The surface this binder covers on its target, the bacterial protein ADP-ribosylation/crystallin J1, is assembled from loops, helices and strands. It offers exposed aromatic rings and a proline-rich loop, with charged side chains alongside. The binder is a nanobody, and residues are numbered sequentially along each chain, not by an antibody scheme. All structures here are models, and the effects on binding are estimates that no experiment has tested.

Target sequence: MSPTEDTLTLWRPVGPKELELIQQSGMRAFPPRLPDQPIFYPVLTEDYAIKIARDWNVPASGAGFVTRFEVKRDFIAKYDVQEAGGRSHLEYWIPAEDLDAFNAAIAGPIEVVRRFP

Starting nanobody: QVQLQESGGGLVQPGGSLRLSCAASGFTLYDNYMSWVRQAPGEGREWVSYIIRHSDKAYYARSVKGRFTIARDNVKNTLYLLMDSLKSDDTAVYYCARLLSGLFDFPQGYHWGQGTQVTVSS

Each candidate is made from the best design so far, called the parent, and compared with it. Edits are always to the binder.

What happens when Tyr33, in CDR1, is changed to Leu? Predicted affinity is higher, and this candidate becomes the parent. Leucine gives up the tyrosine's hydrogen bond to target Gln82 but still lies against Ile39 and Trp93. Binder Arg53 now reaches target Trp93, and binder Leu99 meets target Pro38, so the smaller side chain may let its neighbors settle closer.

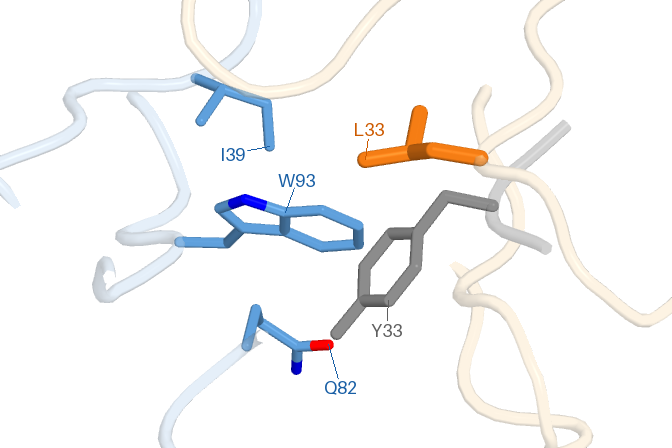
Tyr33 to Leu beside target Ile39, Gln82 and Trp93, with the old side chain gray, the new one orange and target residues blue. The close-ups each come from a single predicted structure, whose polar contacts are dashed; the description keeps to bonds found in a majority of the models.

How does CDR2 respond to Tyr50 to Arg together with Arg53 to Lys? The candidate is predicted to bind far worse. In the parent, Tyr50 covers target Pro38 and Ile39, while Arg53 hydrogen-bonds to target Gln82 and the Glu83 backbone. A charge beside nonpolar residues could be costly, but the candidate cannot be placed reliably, and either edit may be responsible.

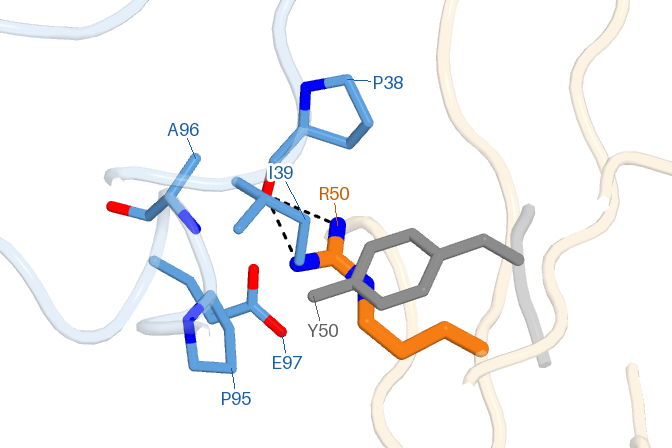
Tyr50 to Arg, with target Pro38, Ile39 and Pro95.

What about Leu103 to Val, in CDR3? This edit is computed to be unfavorable. The leucine rests on target Trp56, and the shorter valine may not reach that ring, although the candidate's position is too uncertain to tell.

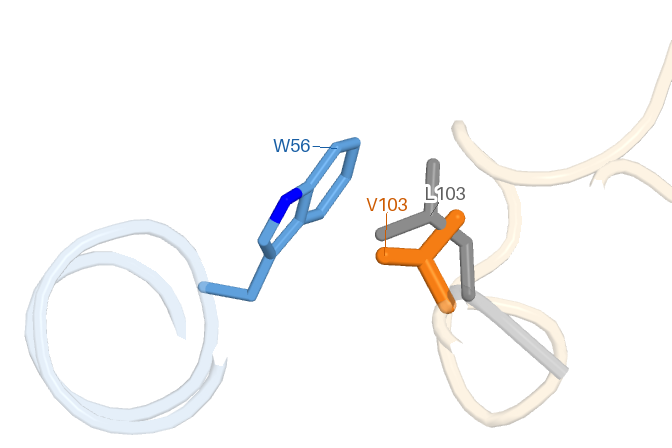
Leu103 to Val, with target Trp56.

Suppose Gly102 to Pro comes with Phe106 to Lys: what follows? Predicted affinity is much lower, and no dependable binding geometry emerges. The parent's Gly102 backbone hydrogen-bonds to target Tyr41 and Glu91, and Phe106 nestles among the target's helical Ile52, Trp56, Asn57 and Ala60. Proline lacks a backbone NH, and lysine brings charge to a largely nonpolar patch, so both are plausible causes.

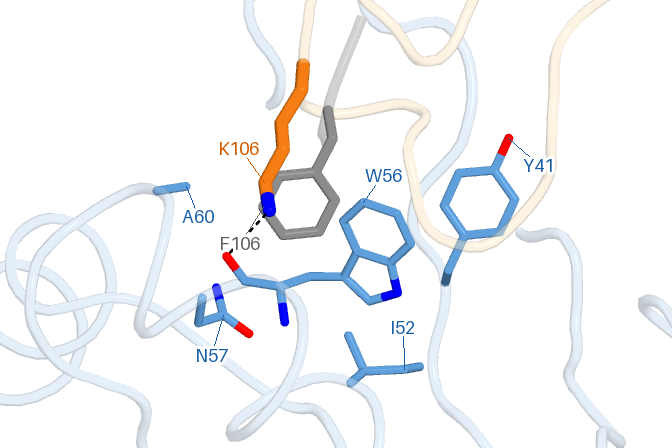
Phe106 to Lys, with target Ile52, Trp56, Asn57 and Ala60.

Where does Tyr50 to Asn, paired with Tyr59 to Lys, leave the design? It is far inferior by the score. The parent's CDR2 rings lie on target loops, Tyr50 on Pro38 and Ile39, and Tyr59 on Pro95. Polar replacements probably cover these nonpolar residues poorly, though the modeled complex is unreliable and the edits cannot be separated.

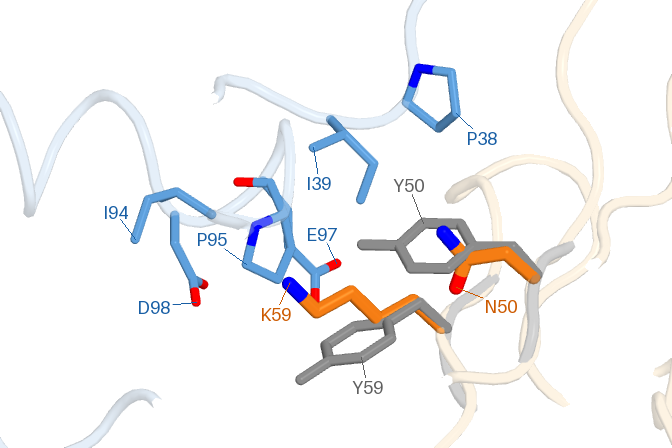
Tyr50 to Asn and Tyr59 to Lys, laid onto the parent's pose, with target Pro38, Ile39, Pro95 and Glu97.

What does Phe104 to Pro do in CDR3? The candidate is predicted to bind worse. Phenylalanine touches target Ile39, Tyr41 and Trp93, whereas proline keeps only Tyr41. Binder Gly102 also loses its backbone hydrogen bond to Tyr41, which suggests a cost in loop geometry as well as in packing.

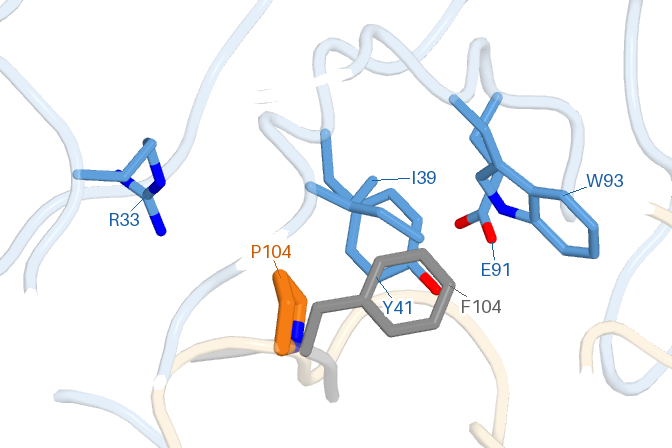
Phe104 to Pro, with target Ile39, Tyr41 and Trp93.

How do Leu33 to Trp and Tyr59 to Met fare together? The pair is computed to be unfavorable. Tryptophan retains contact with target Ile39 and Trp93, while position 59 trades target Pro95 for Glu97. Some packing appears elsewhere, but binder Arg53 loses target Glu83 and Trp93, and binder Leu99 leaves Pro38. The bulky ring may displace its neighbors, though the methionine could also contribute.

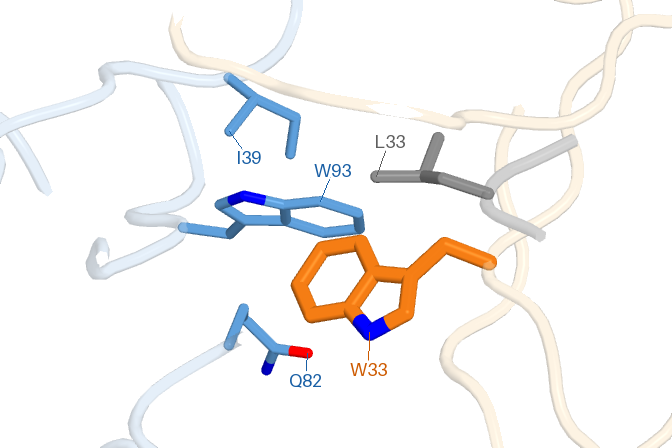
Leu33 to Trp, with target Ile39, Gln82 and Trp93.

And Leu103 to Asp? Predicted affinity is far lower. With no trustworthy placement for this candidate, the explanation rests on chemistry: a short, charged side chain that favors water is probably a poor substitute for leucine against target Trp56.

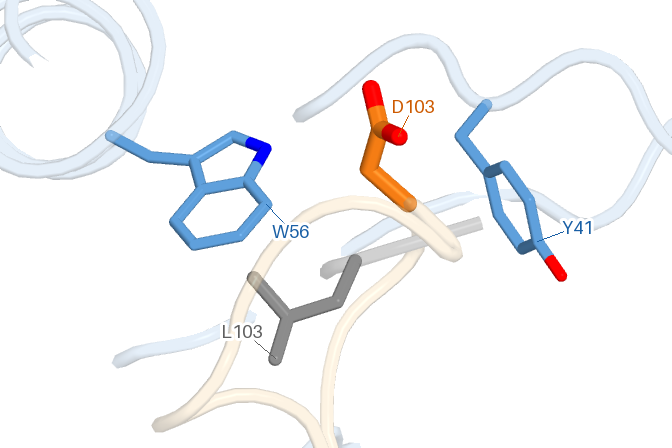
Leu103 to Asp, with target Tyr41 and Trp56.

Back in CDR1, what comes of Leu33 to Ser? The result is inferior by the score. Serine keeps contact with target Trp93 but loses Ile39. The contacts that binder Arg53 and Leu99 gain with leucine disappear, as does the bond from binder Gly102 to target Tyr41. Leu99 shifts to Trp93, perhaps compensating only partly for the missing nonpolar bulk.

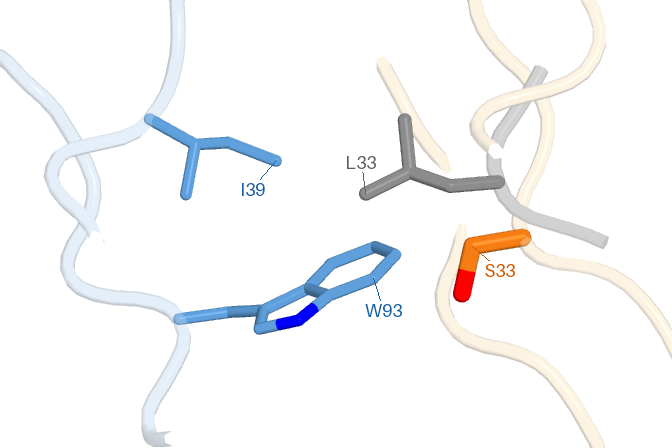
Leu33 to Ser, with target Ile39 and Trp93.

What if CDR3 takes both Ser101 to Val and Asp105 to Ser? The candidate is predicted to bind much worse, and its orientation is unresolved. In the parent, Ser101 touches target Ala84, and Asp105 forms salt bridges with target Arg12 and Arg33. Removing that charge is a likely cause, but this pair does not isolate it.

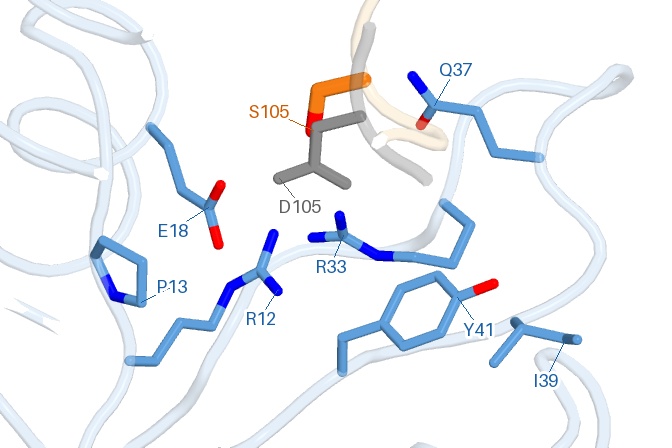
Asp105 to Ser, with target Arg12, Glu18, Arg33 and Tyr41.

Which way do Tyr50 to Val and Phe104 to Ile move the design? Predicted affinity is higher, and both edits pass into the new parent. Val50 keeps target Pro38 but not Ile39, and Ile104 keeps target Ile39 and Tyr41 but not Trp93. Binder Trp47 gains contact with target Gln37, while binder Leu33 loses Ile39. These contacts do not readily explain the gain, but evidently neither position requires an aromatic ring.

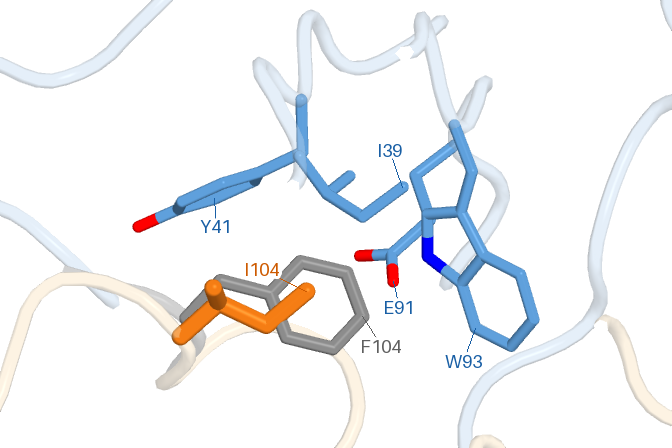
Phe104 to Ile, with target Ile39, Tyr41 and Trp93.

What is the effect of Ser101 to Pro? It is computed to be strongly favorable, and this candidate becomes the parent. Proline keeps the contact with target Ala84 and adds Trp93, while the neighboring binder Gly102 gains a backbone hydrogen bond to target Tyr48. The ring may both supply nonpolar surface and hold CDR3 in a suitable shape.

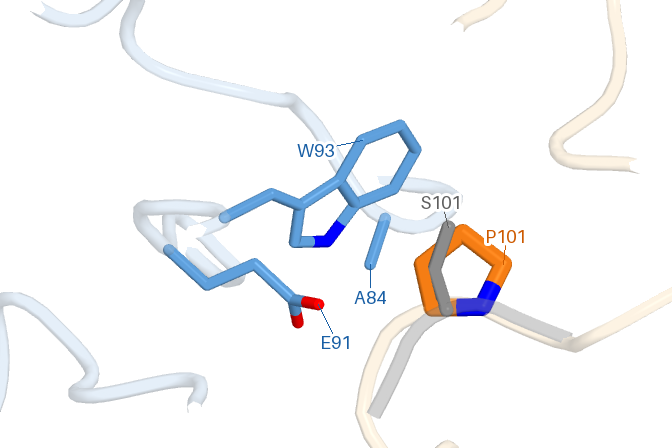
Ser101 to Pro, with target Ala84, Glu91 and Trp93.

How does Asp105 to Thr compare with this parent? It is far inferior by the score. The salt bridges to target Arg12 and Arg33 vanish, and threonine merely grazes Gln37. Binder Gly102 also loses its bonds to target Tyr41 and Tyr48, and new contacts elsewhere do not compensate. The carboxylate appears to anchor the loop, despite the like charge of target Glu18 nearby.

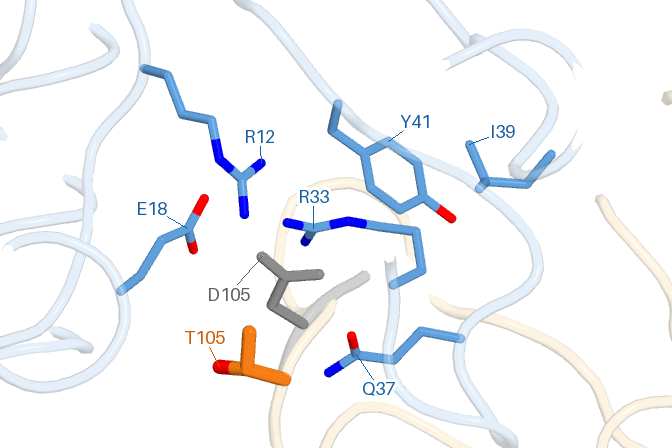
Asp105 to Thr, with target Arg12, Glu18, Arg33 and Gln37.

What does Arg53 to Pro bring to CDR2? Predicted affinity is lower. Proline still touches target Trp93 but cannot reproduce the arginine's hydrogen bonds to Gln82 and the Glu83 backbone. Since other contacts are unchanged, those bonds probably account for the difference.

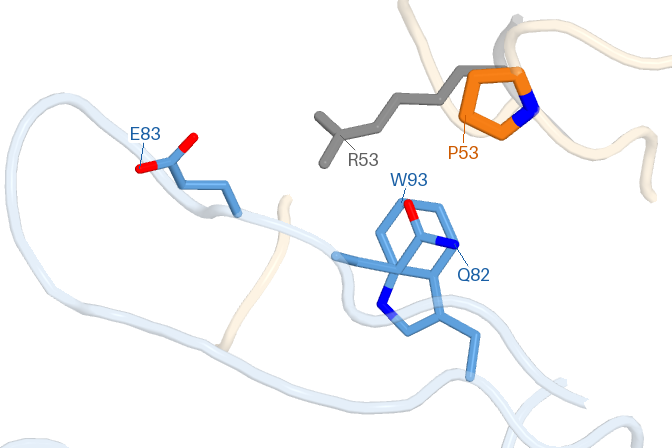
Arg53 to Pro, with target Gln82, Glu83 and Trp93.

What follows from Leu33 to Gly with Tyr59 to Ile? This candidate is predicted to bind far worse. Glycine hardly reaches target Trp93, and isoleucine keeps target Pro95 but loses Glu97. Binder Trp47, Arg53 and Gly102 lose contacts too, suggesting a wider loosening that cannot be assigned to either edit alone.

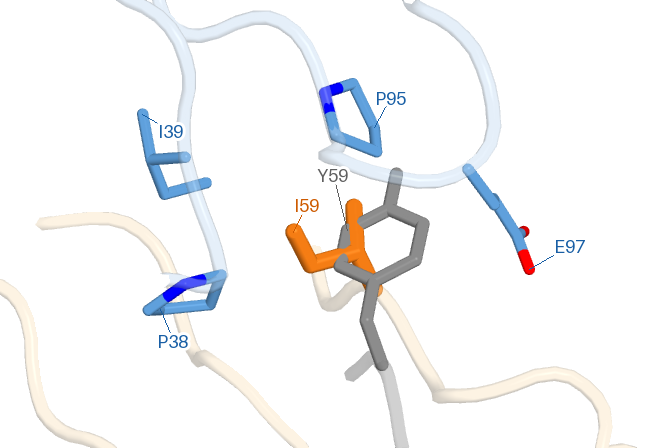
Tyr59 to Ile, with target Pro95 and Glu97.

How does Leu103 to Phe turn out? The edit is computed to be unfavorable. Phenylalanine lies against target Trp56 as leucine does, but binder Gly102 loses its hydrogen bond to target Tyr48. The larger ring may nudge the adjacent backbone out of position.

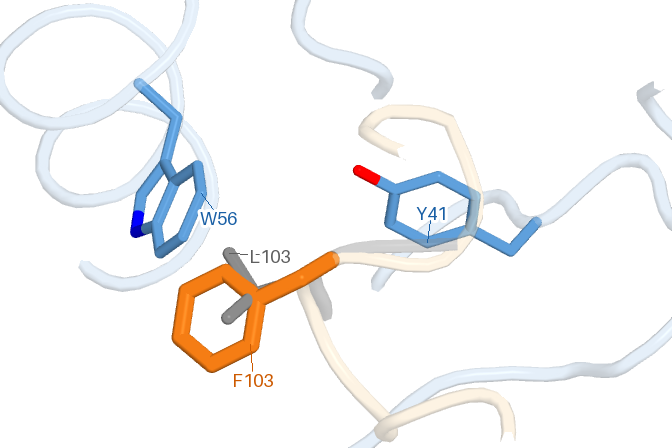
Leu103 to Phe, with target Tyr41 and Trp56.

The best design overall carries Tyr33 to Leu, Tyr50 to Val, Ser101 to Pro and Phe104 to Ile, and it is predicted to bind far better than the starting nanobody.

Final sequence: QVQLQESGGGLVQPGGSLRLSCAASGFTLYDNLMSWVRQAPGEGREWVSVIIRHSDKAYYARSVKGRFTIARDNVKNTLYLLMDSLKSDDTAVYYCARLLPGLIDFPQGYHWGQGTQVTVSS

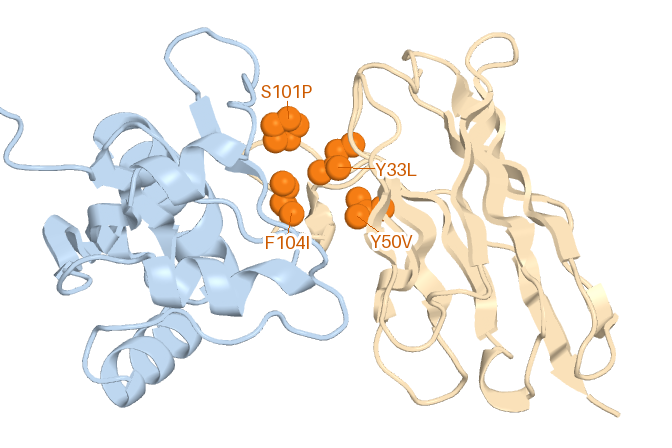
The final complex, with the target pale blue, the binder pale orange and side chains that differ from the start as orange spheres.

The predictions favor a binder whose CDR3 matches this surface in both shape and charge. Pro101 lies on target Ala84 and Trp93, and the Gly102 backbone bonds to target Tyr41, Tyr48 and Glu91. Leucine at 103 suits target Trp56 better than the smaller, larger or charged alternatives tried. Position 104 takes a substantial nonpolar side chain against target Ile39, Tyr41 and Trp93. Asp105 pairs with target Arg12 and Arg33, while Phe106 covers the helical patch around Trp56.

Outside CDR3, the models favor a medium-sized nonpolar residue at 33 and a hydrogen-bonding arginine at 53. They also support a nonpolar residue at 50 and tyrosine at 59, although these positions, like 102 and 106, are edited only in pairs. In the framework, the unedited Trp47 bonds backbone to backbone with target Pro35, and Lys65 forms a salt bridge with target Glu97. The predictions argue against removing the charge at 105, placing polar or charged side chains on the nonpolar patches, and adding proline or bulk where it costs hydrogen bonds.